Side-chain changes in a minibinder against a Caulobacterales cytoplasmic protein

The target, a cytoplasmic protein from Caulobacterales or possibly one domain of it, had this sequence: MTTPAWTVRSLKTALGDGFSDAMTARVVEGADPILLVTMHDHGDLEIYVSVSDQQIAASTLLWPVDEQKDRHAFNEFLLKAQKLVPLSNFGISAVGDRDYYELFGELATTSSLDDILIELRALAENAIEAASDLRSSFTPAA

The starting design, a minibinder of 81 residues, had this sequence: SDRYSEFLYVMRQLAKRLPGNSEIREIYDEFAEPAEDDDPDYIDILLDLLDEIFEAVADEGYDFSSLHDFLRDYLAKMKFQ

Folding the sequences together gives this model.
């Protein structure tokens, strides 16, 4: 009694079937393909979805870490406060030679499509709110 | 930088968690519009509101006491300007 595991390609197909007004998805090819989901109801926010043997991981970038003054205190705040944010966690991910704050979530590879949709919407809403509220606490030198 | 935005974010997340609780909503609204930031009691007023919202959330069965303790200490050591 097992639910079939998702792949990047099967998830792309499922998201395209009946949800294209709210989000679109494309496969970014590579050694490990990634699904790029664009959330049209959330300012075209881009969520990167990867599928491994153990999990579906969804991540969206917030802003570069090097913009944040008093980084140690801010990072401790994020680590302690993040459990208040449902279905989302704060992290740091490297993109090129810069680190970015990110918001991410993780699901079992056998999760229902409804659970995946709930996660994608929550992540998008939480990311917009976090960037609006928390990025303004730091301004780079002019 | 303005650390007040970090506390507003937390207060908003608590209010959103319990949207039907009018007491929590009222506490958030008062925190979001502090009357005077040059009031000598300003930090104490914010600390009281912070305590009230975490107590209201605890009455609803959520244990955020560790975060509450961290934020109390953090707010007490900060200036809002």
């Amino acid at each position: 009694m097992t639910t079939p595991a998702w792949t990047v390609r099967s998830l792309k197909t499922a998201l395209g079937d009946g949800f294209s007004d709210a989000m679109t998805a494309r496969v970014v090819e590579g050694a490990d393909p990634i699904l790029l989901v664009t959330m049209h109801d959330h300012g075209d926010l881009e969520i990167y979805v990867s599928v491994s043997d153990q999990q579906i991981a969804a991540s969206t970038l917030l802003w570069p870490v090097d913009e944040q003054k008093d980084r140690h205190a801010f990072n401790e705040f994020l680590l302690k406060a993040q459990k208040l944010v449902p279905l989302s966690n704060f992290g740091i991910s490297a993109v090129g030679d810069r680190d970015y704050y990110e918001l991410f979530g993780e699901l079992a590879t056998t999760s229902s499509l409804d659970d995946i949709l709930i996660e994608l919407r929550a992540l998008a809403e939480n990311a917009i709110e976090a960037a609006s509220d928390l990025r303004s606490s730091f301004t780079p030198a002019a | 930088s303005d650390r007040y935005s970090e506390f507003l974010y937390v207060m908003r997340q608590l209010a959103k968690r319990l949207p039907g609780n009018s007491e929590i909503r009222e506490i958030y609204d008062e925190f979001a519009e502090p009357a005077e930031d040059d009031d000598p009691d300003y930090i104490d007023i914010l600390l009281d509101l912070l305590d009230e919202i975490f107590e209201a959330v605890a009455d609803e069965g959520y244990d955020f006491s560790s975060l509450h303790d961290f934020l109390r200490d953090y707010l007490a050591k900060m200036k809002f300007q």

The site lay mainly on two helical stretches of the target. One supplied Ala73, Phe77, Lys80, Ala81 and Leu84, and the other Glu129, Asp133 and Leu134, with Val85 in a loop and Phe90 in a strand completing a hydrophobic surface bordered by charges. The binder met it chiefly with helices 1 and 4.

All structures and binding outcomes here were predicted from modeled complexes, and none was measured. Every change was made in the binder, and each mutant was built on and compared with the baseline, meaning the best design up to that point.

1. Asp2Gly and Tyr74Asp together left computed binding about level. Asp2, in the binder's opening loop, had no lasting contact, and glycine only grazed the target's Ser137. In helix 4, Tyr74 had rested against the target's Ala73, a contact that aspartate gave up. Neither side chain seemed essential, although opposing effects could have canceled. The starting design remained the baseline.

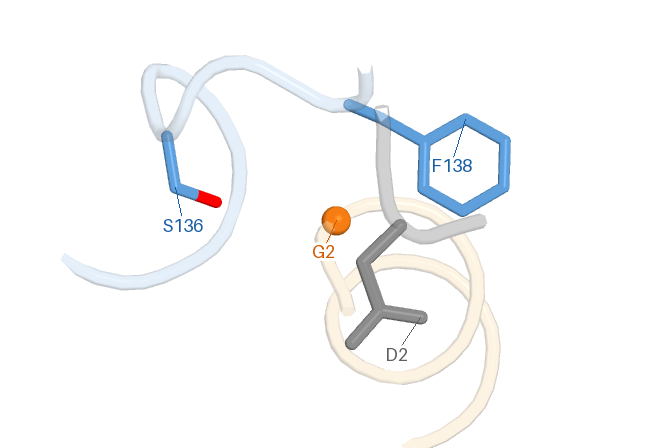
Asp2Gly near the target's Ser136 and Phe138, with the old side chain in gray, the new one in orange and target residues in blue. Each close-up shows one of several predicted models, with close polar atoms joined by dashes; some don't hold up in repeat predictions, and the text doesn't count them.

2. With Tyr9Trp, computed binding went up. In helix 1, tyrosine had touched the target's Val85, Phe90, Glu129, Ala130, Asp133 and Leu134. Tryptophan kept Val85, Phe90, Asp133 and Leu134 and reached Phe77, while the binder's Arg17 and Leu67 gained contacts with the target's Leu84 and Lys83, respectively. The larger indole ring probably filled this mostly hydrophobic pocket more completely. Trp9 was carried forward.

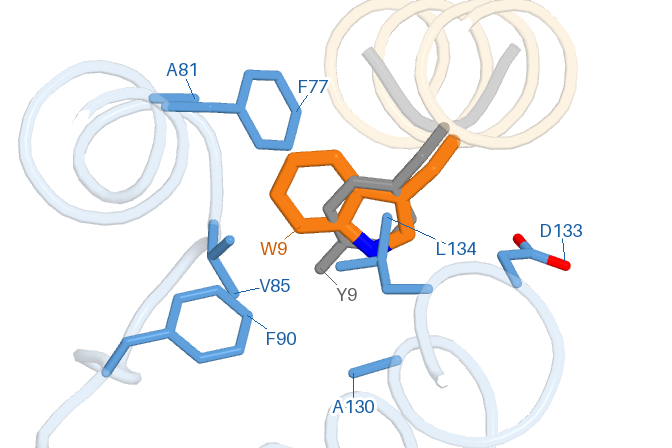
Tyr9Trp among the target's Phe77, Ala81, Val85, Phe90, Ala130, Asp133 and Leu134.

3. Ser1Leu was predicted to impair binding. At the tip of the chain, serine had lain against the target's Leu134 and hydrogen-bonded to its backbone, while its own backbone bonded to the target's Ser136. Leucine held none of these, and the binder's Arg17 also let go of the target's Leu84. A small polar residue apparently secured this end better than a hydrophobic one, and Ser1 stayed.

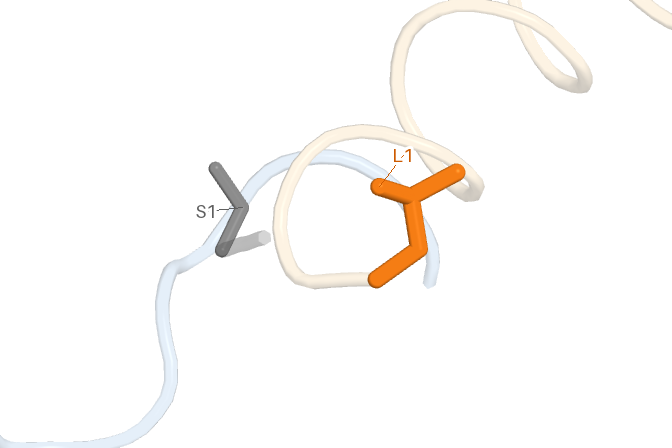
Ser1Leu, with the old binder laid onto the new pose and no target residue near enough to be drawn.

4. The Leu71Ile mutant came out ahead in the prediction. Leucine in helix 4 had touched the target's Phe77, whereas isoleucine made no persistent contact, and the binder shifted on the target. The binder's Ser5 gained a hydrogen bond to the backbone of the target's Asp133, and its Glu6 reached the target's Ser137, while its Arg3 lost a salt bridge to the target's Asp70. Isoleucine branches closer to the backbone, so it may have acted indirectly, by altering how the helices sat. Ile71 joined the baseline.

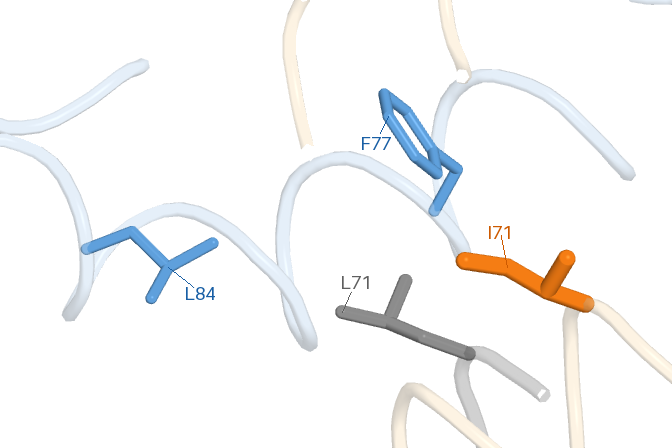
Leu71Ile beside the target's Phe77 and Leu84.

5. Computed binding went down with Phe64Tyr and Phe70Trp. Loop position 64 touched the target's Leu84 with either ring. In helix 4, tryptophan kept the phenylalanine's contacts with the target's Ala73, Glu76, Phe77, Lys80 and Phe138 and added a hydrogen bond to Glu76, while the binder's Tyr74 lost the target's Ala73. The bulkier, more polar rings may have fitted less well, but the loss could not be assigned to either one. Both were dropped.

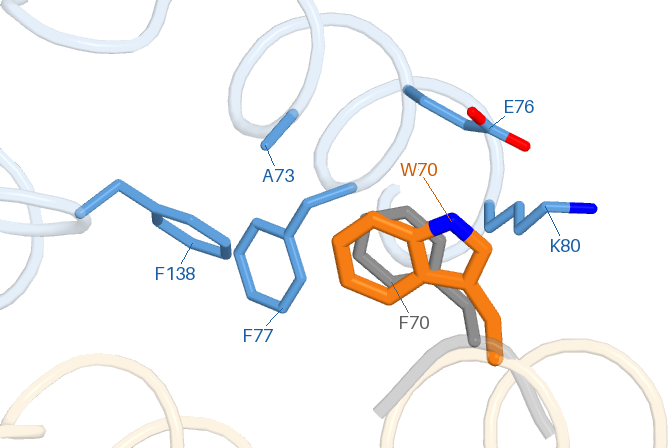
Phe70Trp with the target's Ala73, Glu76, Phe77, Lys80 and Phe138.

6. Glu6Leu with Tyr74Ser came out far behind in the prediction. Glu6, in helix 1, had lain against the target's Phe77, Ser137 and Phe138 and hydrogen-bonded to the backbone of Phe138. Leucine traded Ser137 for Leu134 and could not make that bond. Serine at position 74 lost the tyrosine's contacts with the target's Ala73 and Phe138, and the binder's Ser5 lost its hydrogen bond too. Weakening two contacts around the target's Phe138 at once may have been costly, and neither change was kept.

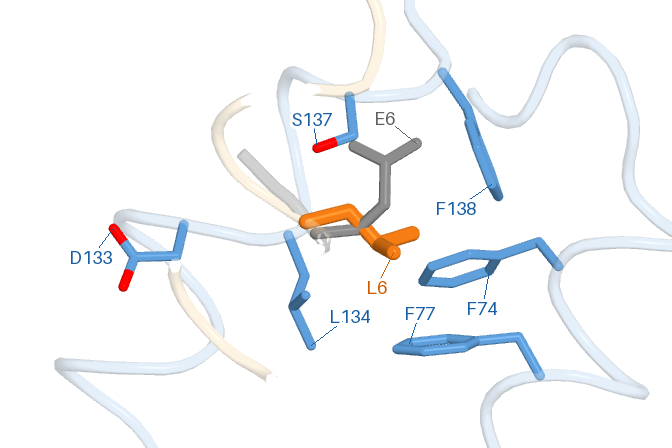
Glu6Leu with the target's Phe74, Phe77, Asp133, Leu134, Ser137 and Phe138.

7. Phe70Tyr was predicted to be very harmful. Tyrosine touched the same target residues as phenylalanine and even hydrogen-bonded to the backbone of the target's Ala73, while the binder's Tyr74 lost contact with that alanine. The contacts did not explain so large a drop. Possibly the snug site had little room for a hydroxyl, or the new bond did not repay the cost of stripping water from it. Phe70 was retained.

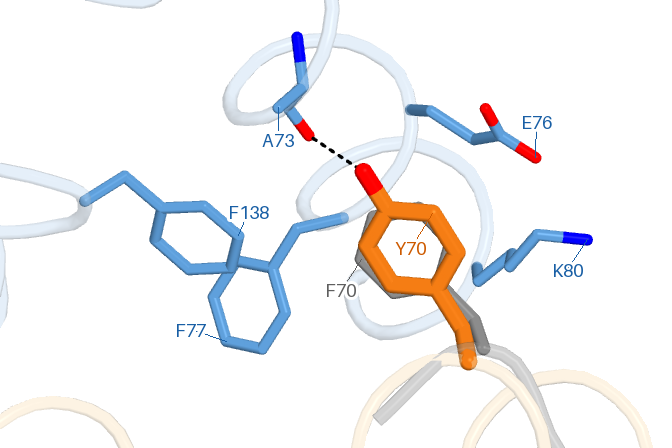
Phe70Tyr with the target's Ala73, Glu76, Phe77, Lys80 and Phe138.

8. Ser5Gly and Glu6Pro, both in helix 1, were predicted to be harmless as a pair. Glycine lost the serine's hydrogen bond and only brushed the target's Asp133. Proline lost the bond to the target's Phe138 backbone but still lay against Phe77, Ser137 and Phe138, and added Leu134. Elsewhere, the binder's Tyr74 gained a hydrogen bond to the target's Asp70. Proline is often tolerated near the start of a helix, which may have helped here. With no gain, the baseline stood.

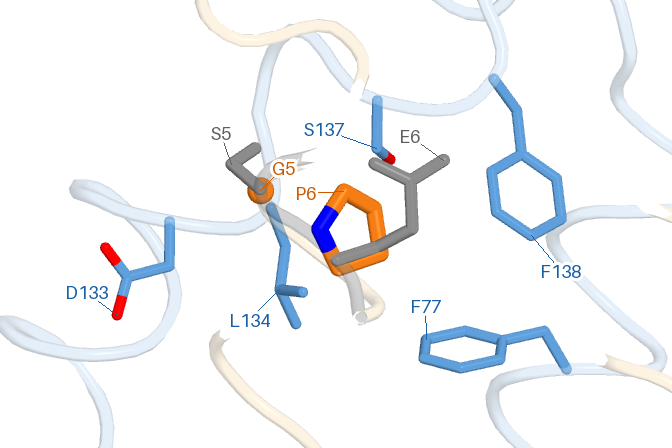
Ser5Gly and Glu6Pro beside the target's Phe77, Asp133, Leu134, Ser137 and Phe138.

9. Glu6Leu alone was predicted to impair binding. Leucine kept the target's Phe77, Ser137 and Phe138 and added Leu134, but lacked the glutamate's hydrogen bond. Proline had lacked it too, so the missing bond was probably not the whole reason, and shape may also have mattered. The drop was smaller than in mutant 6, suggesting that Tyr74Ser had added to the damage there. Glu6 stayed.

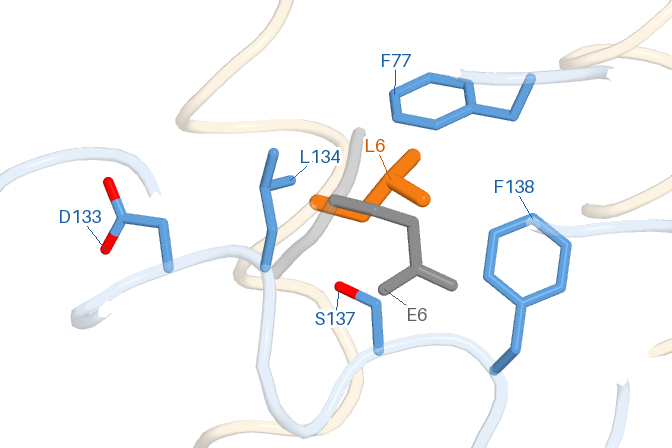
Glu6Leu with the target's Phe77, Asp133, Leu134, Ser137 and Phe138.

10. Phe7His lowered computed binding. Phenylalanine in helix 1 had leaned on the target's Phe138, and histidine did not keep that contact. The neighboring Glu6 of the binder also lost its hydrogen bond to the Phe138 backbone. A smaller, more polar ring was probably a poorer fit in this aromatic corner, and the change was discarded.

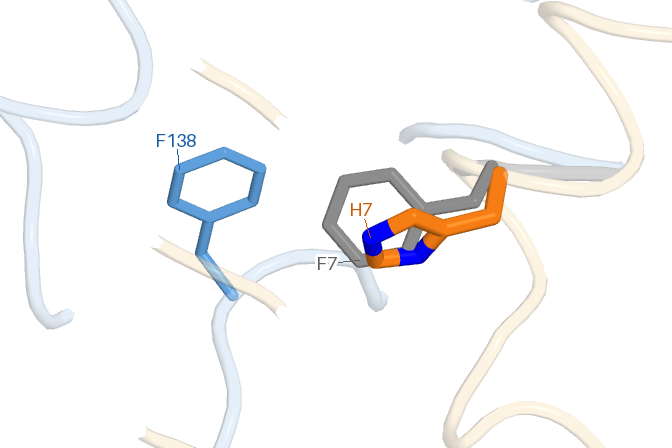
Phe7His beside the target's Phe138.

11. With Phe70Ala, computed binding went down sharply. Alanine reached only the target's Lys80, giving up Ala73, Glu76, Phe77 and Phe138. The binder moved, its Ser5 leaving the target's Asp133 and its Glu6 leaving the target's Ser137. Together with the tyrosine result, this suggested that position 70 was an anchor needing both the bulk and the nonpolar edge of phenylalanine, which was kept.

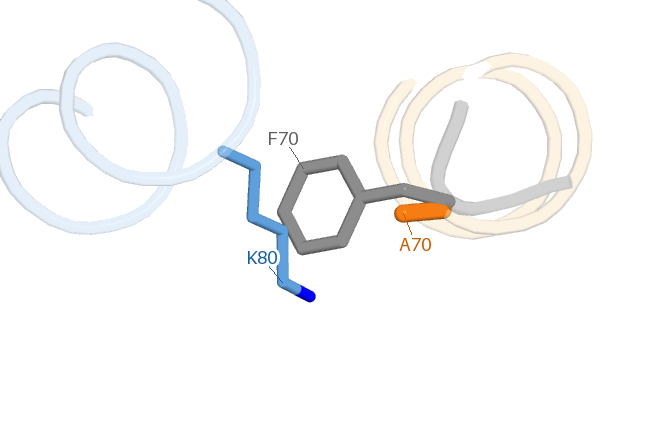
Phe70Ala near the target's Lys80, with the old binder laid onto the new pose.

12. Asp2Pro with Leu14Val was predicted to improve binding. Loop position 2 had no regular target contact before or after, and valine in helix 1 touched the target's Leu84 just as leucine had. The binder's Phe7 gained the target's Phe77, while its Ser5 lay less closely against the target's Asp133. Proline may have stiffened the loop, or the smaller valine may have let the helix settle, but neither was tested alone. Both entered the baseline.

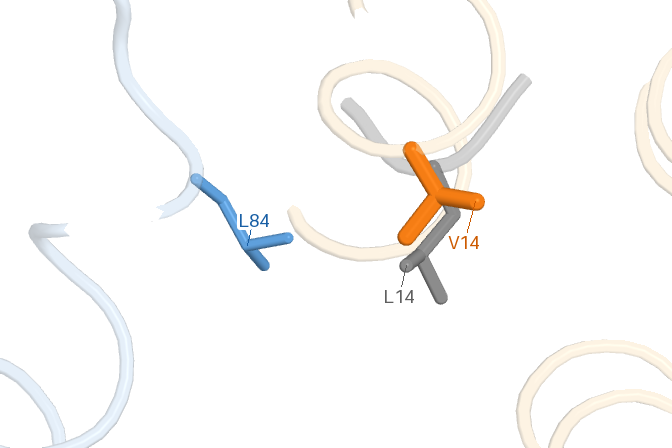
Leu14Val beside the target's Leu84.

13. Arg3Lys and Gln13Leu made little difference in the prediction. Neither basic residue at loop position 3 held on to the target. In helix 1, Gln13 had touched the target's Leu84 and hydrogen-bonded to Glu129, and leucine exchanged that bond for contact with Val85. The pair was not adopted.

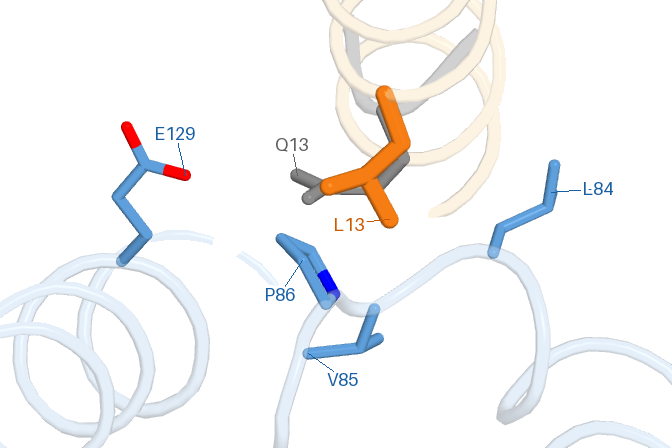
Gln13Leu with the target's Leu84, Val85, Pro86 and Glu129.

14. The Lys16Leu mutant came out behind in the prediction. Lysine in helix 1 had formed a salt bridge with the target's Glu129, and leucine found no partner. The binder's Phe7 also lost the target's Phe77. This acidic edge of the site appeared to favor a long, positively charged side chain, and Lys16 stayed.

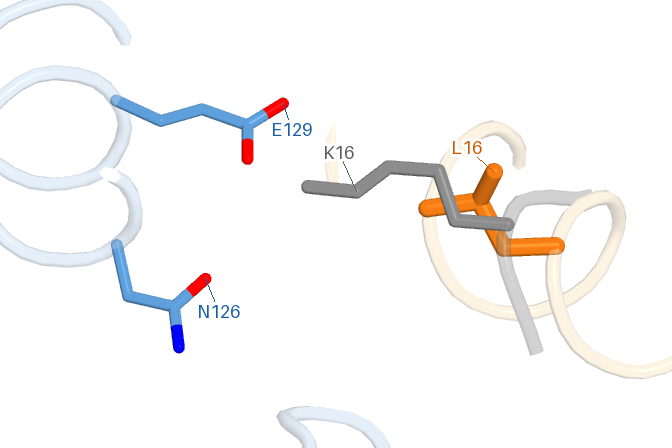
Lys16Leu near the target's Asn126 and Glu129.

15. Gln13Leu by itself was predicted to be harmless. Again leucine touched the target's Leu84 and Val85 and gave up the bond to Glu129, and again the binder's Arg17 lost its side-on contact with the target's Leu84. Lying between hydrophobic and acidic surfaces, position 13 seemed able to use either at about equal value. The baseline kept glutamine.

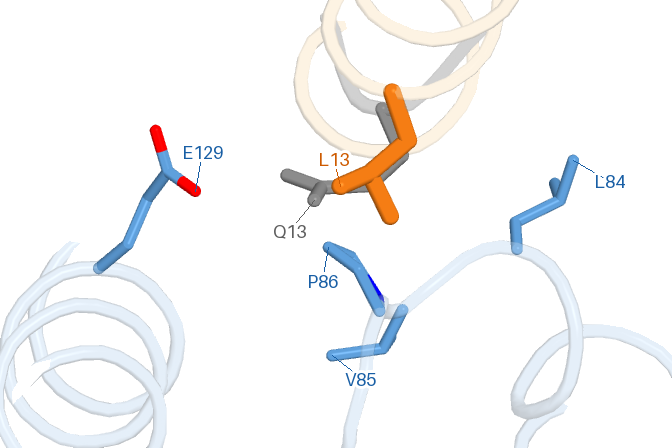
Gln13Leu with the target's Leu84, Val85, Pro86 and Glu129.

16. Computed binding fell with Glu6Tyr. Tyrosine still touched the target's Phe77, Ser137 and Phe138, but a bond from its own backbone to Ser137 replaced the glutamate's bond to Phe138. The binder's Phe7 lost both of the target's phenylalanines, so the large ring may have displaced its neighbor. It was not kept.

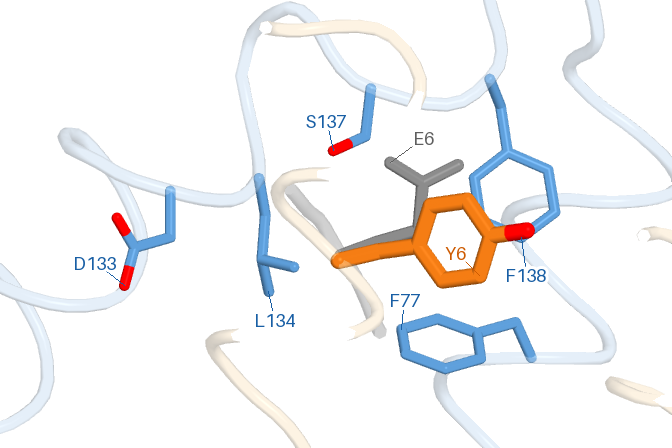
Glu6Tyr with the target's Phe77, Asp133, Leu134, Ser137 and Phe138.

17. Glu6Pro with Phe64Met left computed binding essentially unchanged. Proline kept the glutamate's contacts with the target's Phe77, Ser137 and Phe138, without the hydrogen bond. Methionine covered the target's Lys83 and Leu84 as phenylalanine had, suggesting that a flexible hydrophobic chain could serve in this loop. Proline had now been tolerated with two different partners, but the baseline stayed as it was.

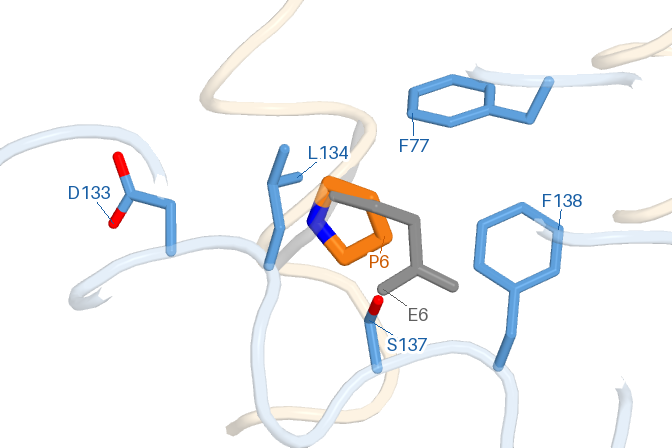
Glu6Pro with the target's Phe77, Asp133, Leu134, Ser137 and Phe138.

18. Tyr74Arg came out about even in the prediction. Arginine kept the tyrosine's contact with the target's Phe138 and added a salt bridge to the target's Asp70. Meanwhile the binder's Glu6 lost its hydrogen bond, and its Phe7 lost the target's Phe77 and Phe138. The gain and losses may have offset one another, and Tyr74 remained.

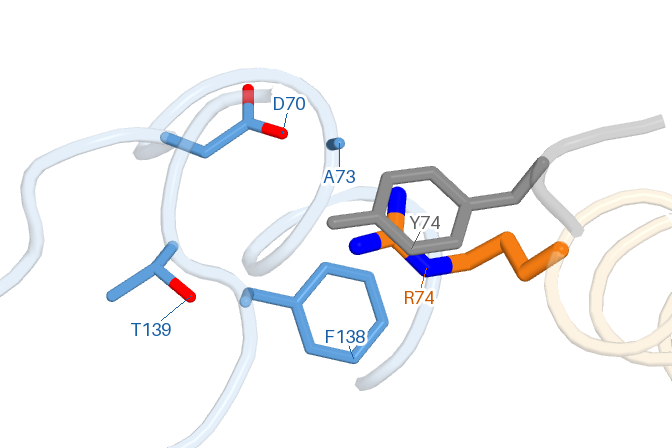
Tyr74Arg with the target's Asp70, Ala73, Phe138 and Thr139.

19. Glu6Lys was predicted to be harmful. Lysine touched the target's Phe77, Leu134 and Phe138 but lost Ser137 and the hydrogen bond, and the binder's Phe7 again lost both aromatic partners. As with leucine and tyrosine, the position seemed to take poorly to a sizable side chain that did not reproduce the glutamate's bond, whereas compact proline had managed without it. Glu6 was retained.

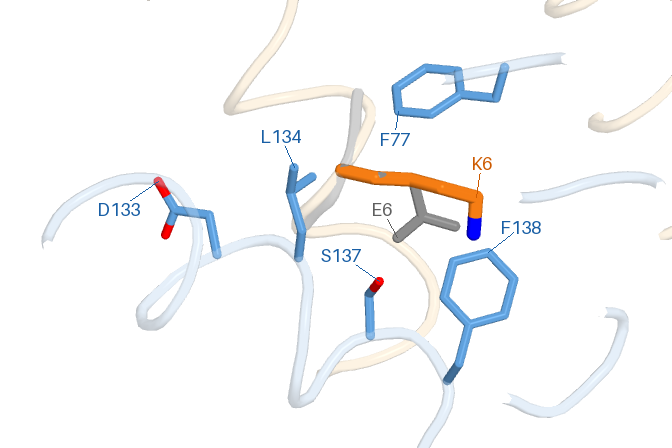
Glu6Lys with the target's Phe77, Asp133, Leu134, Ser137 and Phe138.

The best design overall was mutant 12, which carried Asp2Pro, Tyr9Trp, Leu14Val and Leu71Ile. It came out far ahead of the starting design in the prediction, and its interface was modeled with confidence.

Its sequence was: SPRYSEFLWVMRQVAKRLPGNSEIREIYDEFAEPAEDDDPDYIDILLDLLDEIFEAVADEGYDFSSLHDFIRDYLAKMKFQ

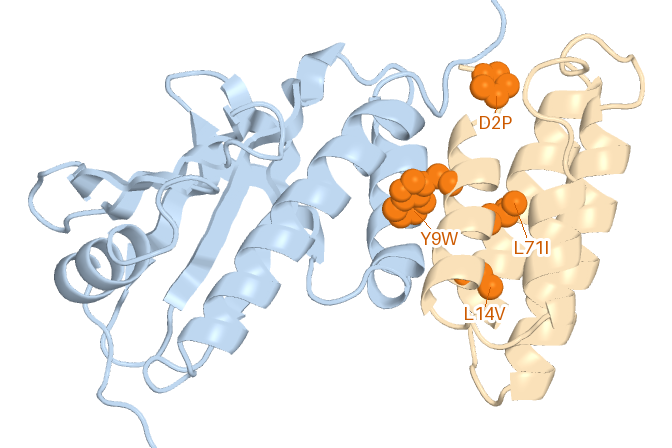
The whole final complex, with the target in pale blue, the binder in pale orange and the side chains that differ from the start as orange spheres.

For this target, the predictions favored a hydrophobic center built on two aromatic binder residues. Trp9 filled the pocket around the target's Phe77, Val85, Phe90 and Leu134, and Phe70 lay across the target's Ala73, Glu76, Phe77, Lys80 and Phe138. The binder's Phe7, Val10, Val14, Phe64 and Leu67 extended the nonpolar cover from the target's Phe138 to its Leu84. Isoleucine at position 71, and proline at 2 together with valine at 14, were favored even though they added no direct contacts of their own.

Around the rim, the predictions favored a small polar residue at binder position 1, glutamate at 6 (with proline tolerated) and lysine at 16, which joined the binder's Arg12 in facing the target's acidic Glu129 and Asp133. Position 13 accepted glutamine or leucine, and position 74 tyrosine or arginine. The changes to avoid, by these predictions, were shrinking Phe70 or adding a hydroxyl to it, placing histidine at 7, leucine at 1 or 16, and leucine, tyrosine or lysine at 6. An extra hydrogen bond or salt bridge was not in itself enough to raise computed binding.